# Pairing a minibinder with an Acinetobacter secretion domain

A lysine stands out at this site, set in a β-strand among hydrophobic neighbors and forming a salt bridge with the starting binder. It belongs to the target, a type I secretion C-terminal target domain-containing protein from Acinetobacter. All structures here are computer models, and their binding effects are predicted rather than measured.

Target sequence: MEATVTDKVGNDQFNTKAGIDTVIYKVLDQADATGGNGHDTWNDFNSSVGDKVNIKALLQGQNVNQSNIDQFVSVKSDGKGNTVISIDRDGTGSKFGDKVELLTLKNTDVTLQDLIDHNQLLY

Starting minibinder, 93 residues: SNINGPDGSNIIIVVDGTIDDPKELLDAFKEGVDLGKEHGANVTIVASLDAVKALEKYLKKEGVTDPDIWSLVKNAKKIAEAADAEAEAALNS

Folding the sequences together gives this model.
């Protein structure tokens, strides 16, 4: 089949159960401008046991630190008991536009600072 | 698609985009093997079916026999096949 599917990895549901779990997002040189990851859901993210989201590759080439991370990452409640992580891979740059929803942590109420303080957002 | 890890530590590596060069994808799989050993974790790699097939062909051509790499490739292919079937069903509905 010759179809040039610009498929992003589809919207995925992660179920990791007990244990310390990590989701790592990678981007290869040919990834689309949004990172191509779609909007995933982590159904059983557990902040208290140290589950982690690693977005270092998505922010590759940027000098991200605690003083500027909010230009790249948004962590907000969806008003339904979940937390949505959104990302703009170049921050204030013009290449990727506005932040795009990347991952919903189900039944989780955390802030960006909570994740950083607990080493649960790796950038 | 649904990514279900067993009990214990899981590492899920999501590889974004369309991959024309299997060597780049192989690097992600090698990282996965290393991380799994370092952390005692089950590793799942999520990639497109086309990418995994290209990697599989490249590994055979290069004579790669590392069972740790092949274990991850076979699992990634199974996951990618399920995701591809789901996408085809959506297009036909």
């Amino acid at each position: 089949m010759e179809a040039t599917v610009t498929d992003k990895v589809g919207n995925d549901q992660f179920n990791t159960k007990a244990g310390i779990d990590t989701v790592i997002y990678k981007v290869l040189d040919q990834a689309d401008a949004t990172g191509g990851n779609g909007h995933d859901t982590w159904n059983d993210f557990n902040s208290s046991v140290g589950d982690k989201v690693n977005i270092k590759a998505l922010l590759q080439g940027q000098n991200v630190n605690q003083s500027n991370i909010d230009q790249f990452v948004s962590v907000k409640s969806d008003g339904k008991g979940n937390t949505v992580i959104s990302i703009d891979r170049d921050g204030t740059g013009s290449k990727f536009g506005d932040k795009v929803e990347l991952l919903t942590l189900k039944n989780t109420d955390v802030t960006l600072q909570d994740l950083i303080d607990h080493n649960q957002l790796l950038y | 698609s649904n990514i279900n890890g067993p009990d214990g530590s899981n590492i899920i590596i999501v590889v974004d985009g369309t991959i024309d060069d299997p060597k780049e994808l192989l690097d992600a799989f090698k990282e996965g093997v290393d991380l799994g050993k370092e952390h005692g974790a089950n590793v799942t790699i999520v990639a497109s079916l086309d990418a995994v097939k290209a990697l599989e062909k490249y590994l055979k051509k290069e004579g790669v026999t590392d069972p740790d790499i092949w274990s991850l490739v076979k699992n990634a292919k199974k996951i990618a096949e399920a995701a591809d079937a789901e996408a085809e069903a959506a297009l036909n509905s």

The binder's first two strands pair with target strands, and Glu31 in its first helix meets that lysine, Lys26. Each variant mutates the working design, the best binder so far, and is compared with it. A mutation carries forward only where stated.

## 1. Ile13Asn

Binder Ile13, in the second strand, rests against target Ile24 and Lys26. What happens with asparagine there?

Prediction: Computed binding goes down sharply. No reliable bound arrangement emerges, so contacts cannot be read, but a polar amide probably suits this hydrophobic patch poorly.

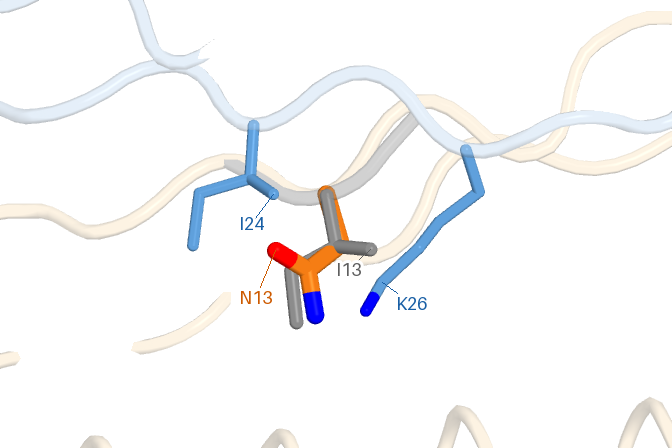
Ile13Asn with target Ile24 and Lys26, showing the old side chain in gray, the new one in orange and target residues in blue. The close-ups each come from a single predicted structure, whose polar contacts are dashed; only those that persist from model to model count as bonds in the text.

## 2. Asn10Glu

In the same strand, Asn10 hydrogen-bonds to target Asp21 and the backbones of Thr16 and Thr22. How does glutamate compare?

Prediction: The modelled interaction is about as strong as before. The side-chain hydrogen bonds disappear, while backbone bonds and packing against target Asp21 persist, suggesting that these matter more.

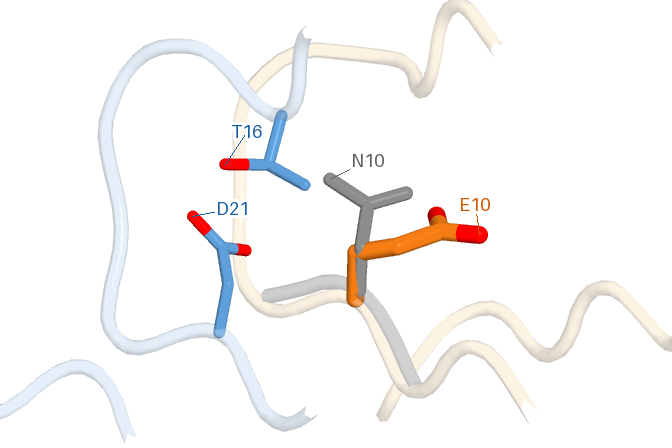
Asn10Glu beside target Thr16 and Asp21.

## 3. Ala28Ile

Ala28, in the binder's first helix, makes no lasting target contact. What does isoleucine do?

Prediction: It is predicted to boost binding greatly and joins the working design. Ile28 lies against target Lys26, probably covering its hydrocarbon stem. Binder Leu25 and Leu91 gain contacts with target Leu28 and Val5, respectively, while binder Val15 leaves Lys26.

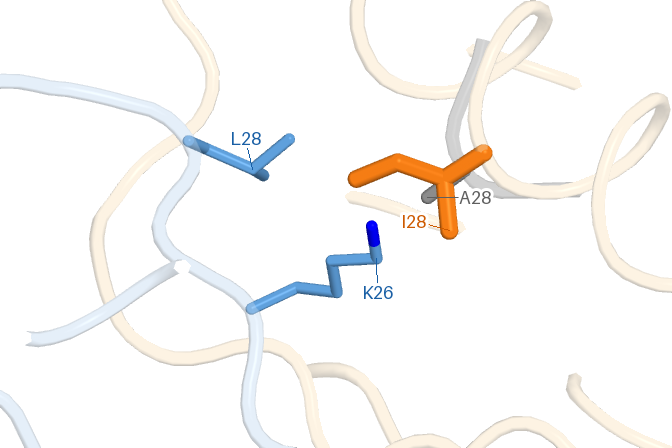
Ala28Ile with target Lys26 and Leu28.

## 4. Asp16Gln

Asp16 ends the binder's second strand, pairing with the backbones of target Lys26 and Leu28, hydrogen-bonding to Gly36 and touching Asn37. What if it becomes glutamine?

Prediction: Computed binding holds about level. Gln16 keeps the pairing and still touches target Gly36, so the lost side-chain hydrogen bond appears dispensable.

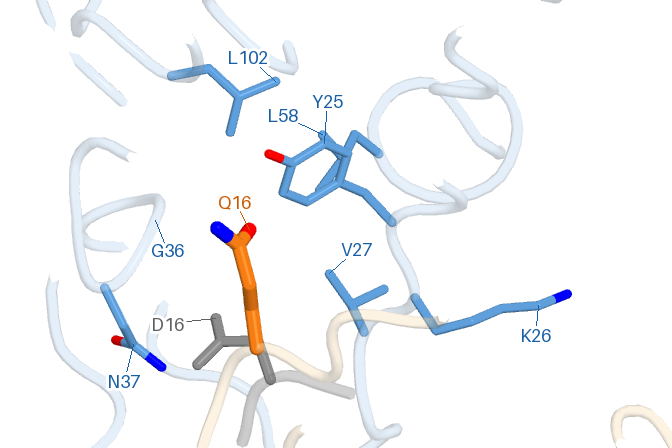
Asp16Gln amid target residues including Lys26, Gly36 and Asn37.

## 5. Ser9Lys

From a binder loop, Ser9 hydrogen-bonds to the backbone of target Ile20. How does lysine fare?

Prediction: The modelled interaction gets weaker. Lys9 only grazes target Ile20 and Asp21, apparently giving up the hydrogen bond for little in return.

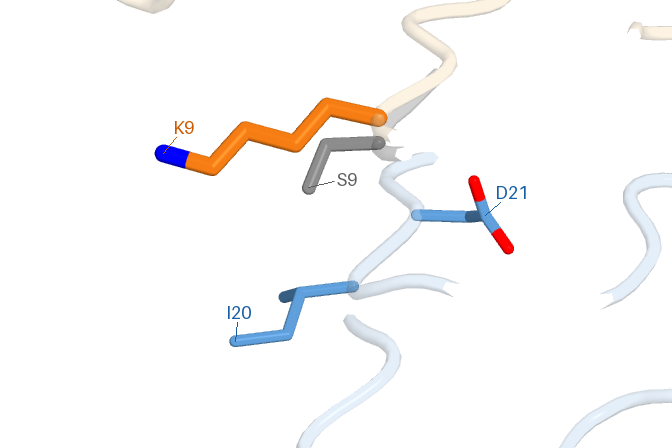
Ser9Lys near target Ile20 and Asp21.

## 6. Asp20Leu

Binder loop residue Asp20 has no consistent partner on the target. What follows from leucine here?

Prediction: The mutation is computed to be unfavorable. Leucine finds no partner either, and the contacts leave the result unexplained.

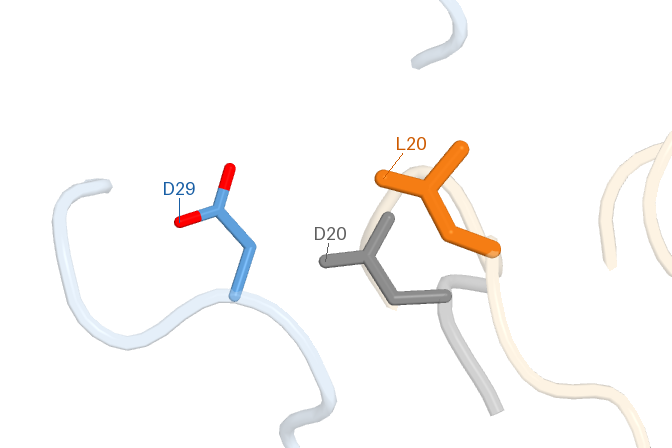
Asp20Leu shown with target Asp29.

## 7. Asp16Pro

Binder Asp16 still pairs with target Lys26 and Leu28 through its backbone. What is the effect of proline?

Prediction: Proline is predicted to diminish binding severely. It touches target Lys26, Val27, Gly35 and Gly36, but the pairing is gone. Its ring restricts the backbone and leaves no amide hydrogen to donate, which likely explains why it differs from glutamine.

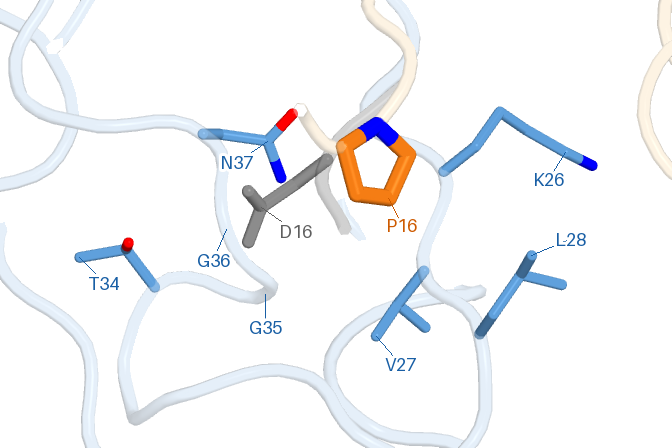
Asp16Pro with target Lys26 to Leu28 and Thr34 to Asn37.

## 8. Gly17Ser

Just past the second strand, binder Gly17 brushes target Leu28. What does serine change?

Prediction: Computed binding goes far down. Ser17 meets target Asp7, while binder Asp16 loses its backbone bond to target Leu28. This loop may need glycine's small size or conformational freedom.

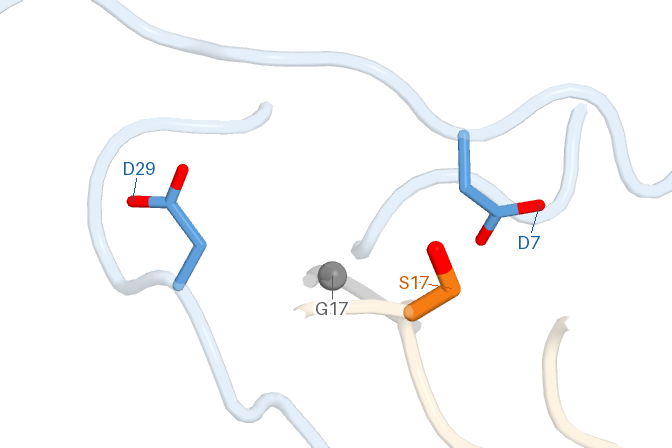
Gly17Ser with target Asp7 and Asp29.

## 9. Ser9Asp

Binder Ser9 bonds to the backbone of target Ile20. How does aspartate perform in its place?

Prediction: The modelled interaction gets stronger, and the mutation is kept. Asp9 preserves the bond and adds packing against Ile20, while binder Asp7 now reaches target Lys17. A short hydrogen-bond acceptor seems to seat this loop better than lysine does.

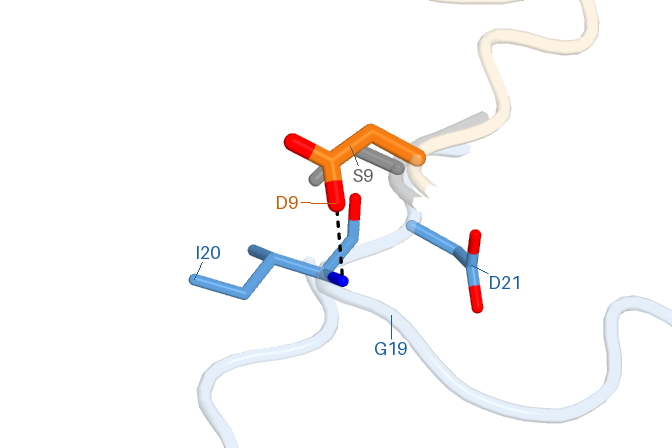
Ser9Asp alongside target Gly19, Ile20 and Asp21.

## 10. Leu25Tyr

In the working design, helix residue Leu25 now only skims target Leu28. What comes of tyrosine?

Prediction: Computed binding goes down, although Tyr25 makes fuller contact with that leucine. The contacts offer no clear cause; the larger ring may fit awkwardly.

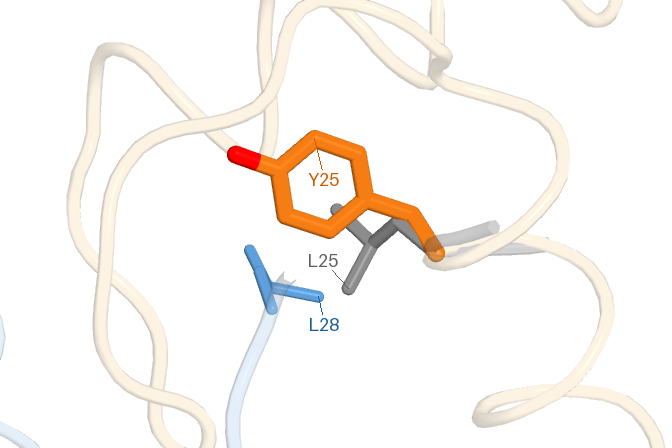
Leu25Tyr next to target Leu28.

## 11. Asp7Tyr

Binder loop residue Asp7 leans on target Lys17. What if tyrosine replaces it?

Prediction: This mutation is predicted to diminish binding. Tyr7 has no stable target contact, and the backbone bond between binder Gly8 and target Ala18 is lost, suggesting a displaced loop.

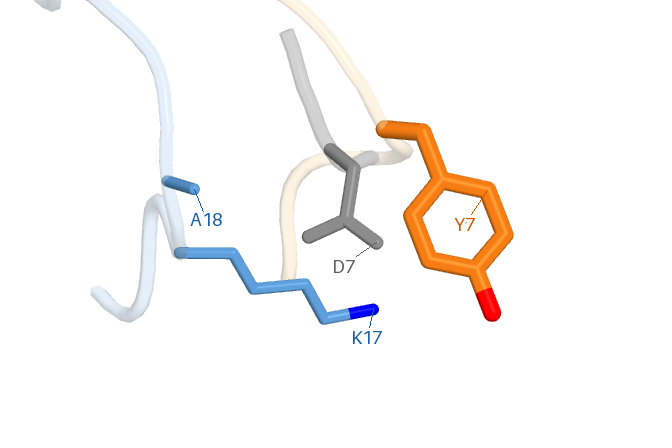
Asp7Tyr with target Lys17 and Ala18.

## 12. Ile28Arg

Ile28 on the binder's helix lies against target Lys26. How does arginine behave there?

Prediction: The modelled interaction gets much weaker. Arg28 touches target Lys26 and Leu28, but placing a positive charge beside the lysine probably outweighs the added contact.

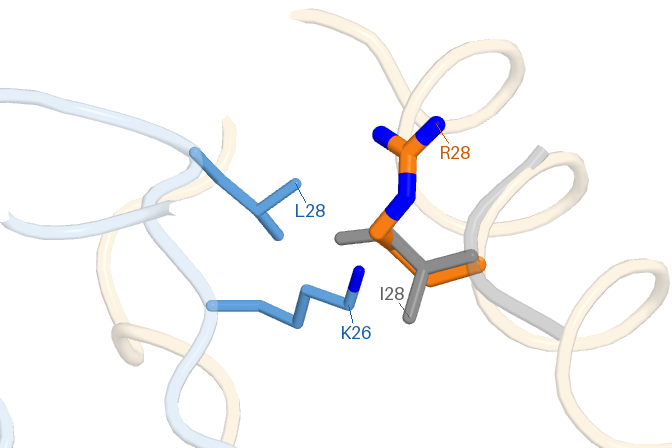
Ile28Arg beside target Lys26 and Leu28.

## 13. Val14Gln

Midway along the binder's second strand, Val14 contacts target Phe14, Tyr25 and Asn37. What does glutamine bring?

Prediction: It is computed to be highly unfavorable. Gln14 stays against both rings and hydrogen-bonds to target Asp12 and Asp40, but binder Asp16 loses its bonds to target Leu28 and Gly36. A longer, polar side chain likely unsettles the strand's end.

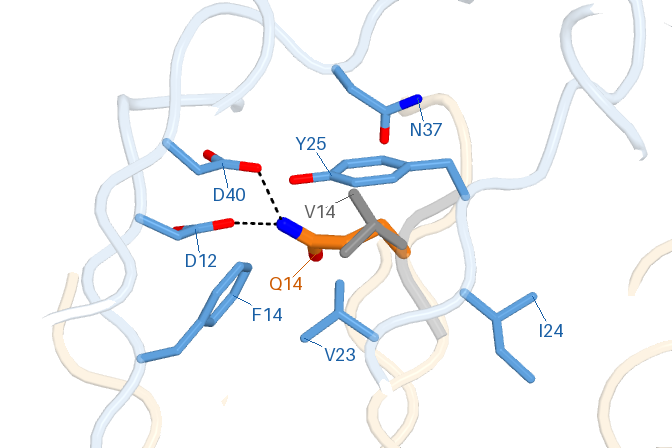
Val14Gln among target residues including Asp12, Phe14, Tyr25 and Asp40.

## 14. Asp7Glu

Binder Asp7 sits against target Lys17. What happens with glutamate, one carbon longer?

Prediction: Computed binding goes down. Glu7 retains the charge and the lysine contact, yet binder Gly8 loses its bond to target Ala18, as it does with tyrosine. Loop geometry seems to matter beyond charge alone.

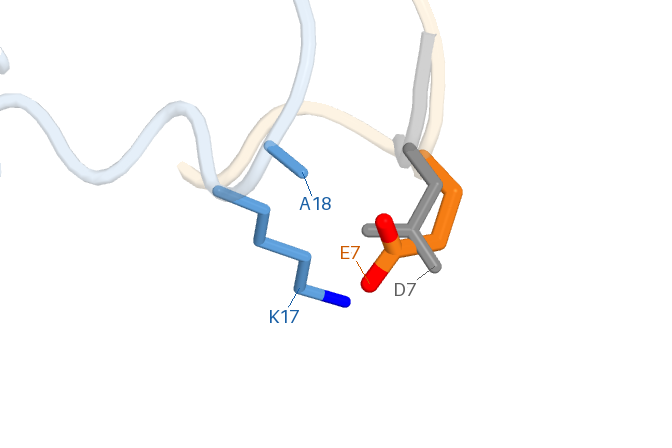
Asp7Glu near target Lys17 and Ala18.

## 15. Gly17Met

Binder Gly17 now lightly contacts the target loop from Leu28 to Ala31. How does methionine fare?

Prediction: The modelled interaction becomes far weaker. Met17 finds no regular partner, and binder Val15 loses contact with target Leu28, perhaps because the added bulk pushes the loops apart.

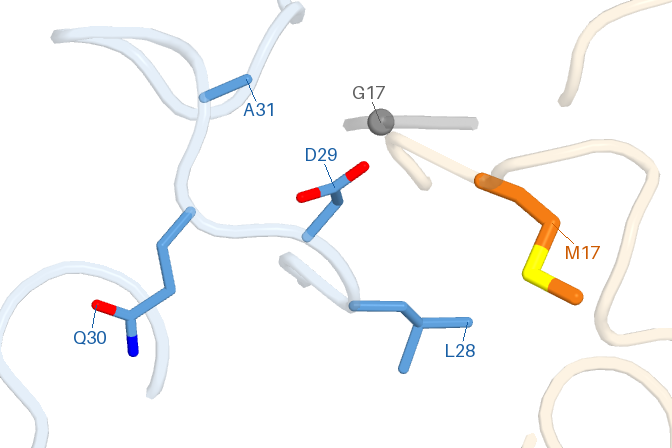
Gly17Met with target Leu28, Asp29, Gln30 and Ala31.

## 16. Gly17Leu

What about leucine in place of binder Gly17, beside that same target loop?

Prediction: Leucine is predicted to diminish binding greatly. It contacts target Val9 and Gly10 instead, and binder Asp16 loses its bonds to target Leu28 and Gly36. Together with serine and methionine, this suggests little tolerance for a side chain.

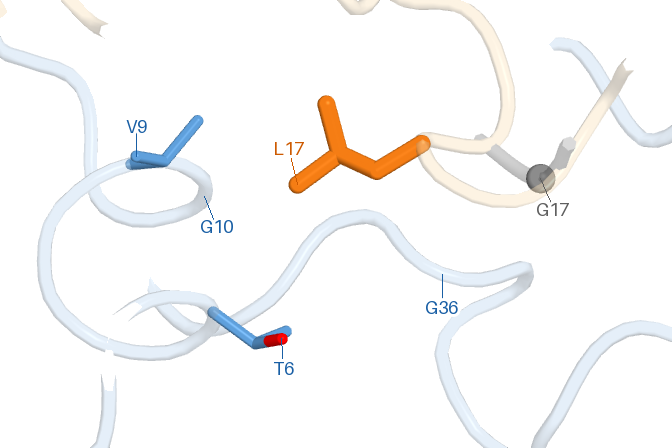
Gly17Leu, with the old binder overlaid on the new pose, and target Thr6, Val9, Gly10 and Gly36.

## 17. Ile19Thr

Further along the binder loop, Ile19 rests on target Leu28. What does threonine do?

Prediction: Computed binding goes up, and Thr19 enters the working design, still touching Leu28. Binder Thr18 and Asp20 gain hydrogen bonds to target Gln30, and binder Glu24 to the backbone of target Asp29. The smaller residue may let the loop settle, offsetting a bond lost between binder Asp16 and target Gly36.

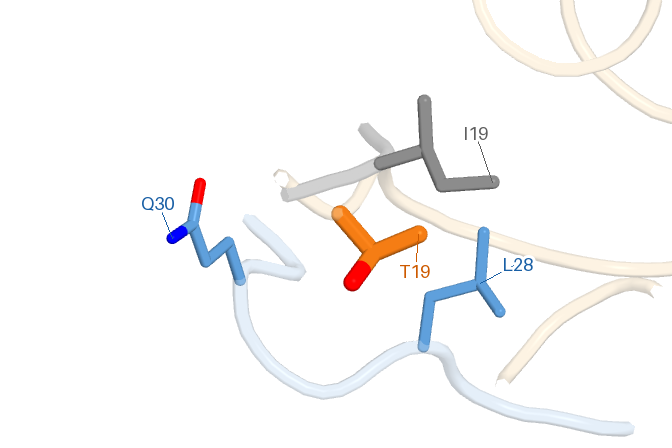
Ile19Thr with target Leu28 and Gln30.

## 18. Asp16Leu

Binder Asp16 now makes only backbone bonds, to target Lys26 and Leu28. How does leucine compare?

Prediction: The modelled interaction is essentially unchanged, so aspartate stays. Leu16 adds contact with target Tyr25 and keeps the pairing, again suggesting that the backbone matters most here.

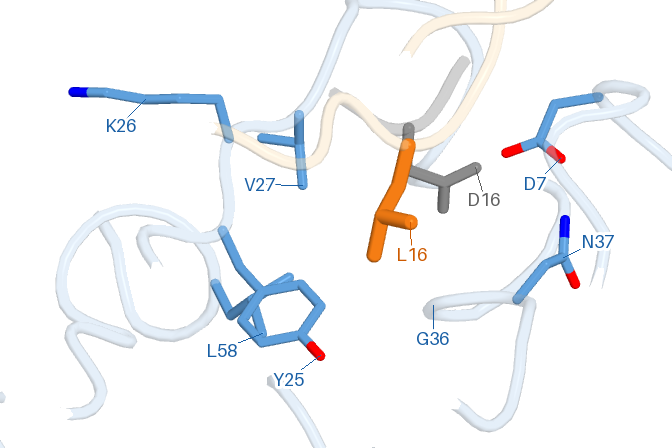
Asp16Leu amid target residues including Tyr25, Lys26 and Val27.

## The resulting design

The best design overall carries Ser9Asp, Ile19Thr and Ala28Ile, and its predicted binding is far stronger than that of the starting binder.

Final sequence: SNINGPDGDNIIIVVDGTTDDPKELLDIFKEGVDLGKEHGANVTIVASLDAVKALEKYLKKEGVTDPDIWSLVKNAKKIAEAADAEAEAALNS

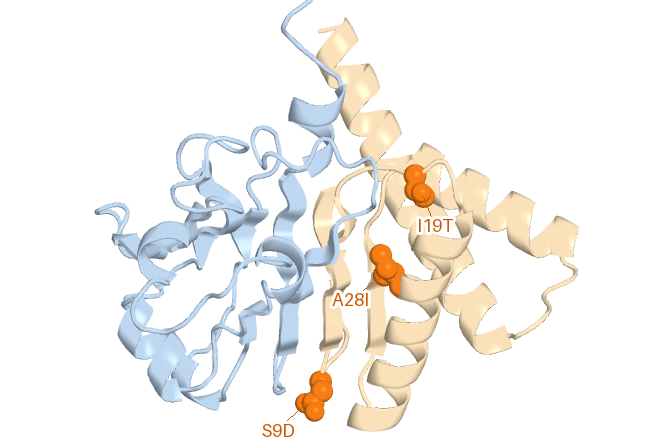
The final complex, with the target in pale blue, the binder in pale orange and the mutated side chains as orange spheres.

## What does this target want from a binder?

The predictions favor backbone pairing along target Asn11 to Asn15 and Thr22 to Leu28, backed by hydrophobic side chains. Binder Ile3, Ile12 and Val14 gather around target Phe14, while binder Ile13 and Ile28 flank target Lys26, whose charge is met by binder Glu31.

In the binder's loops, the models prefer aspartate at 7 and 9, glycine at 17 and threonine at 19. Position 10 tolerates glutamate, and 16 tolerates glutamine or leucine, with backbone pairing intact.

They disfavor polar amides at binder positions 13 and 14, proline at 16, positive charge at 9 or 28, leucine at 20 and tyrosine at 25. Added contacts do not appear to compensate for broken backbone hydrogen bonds.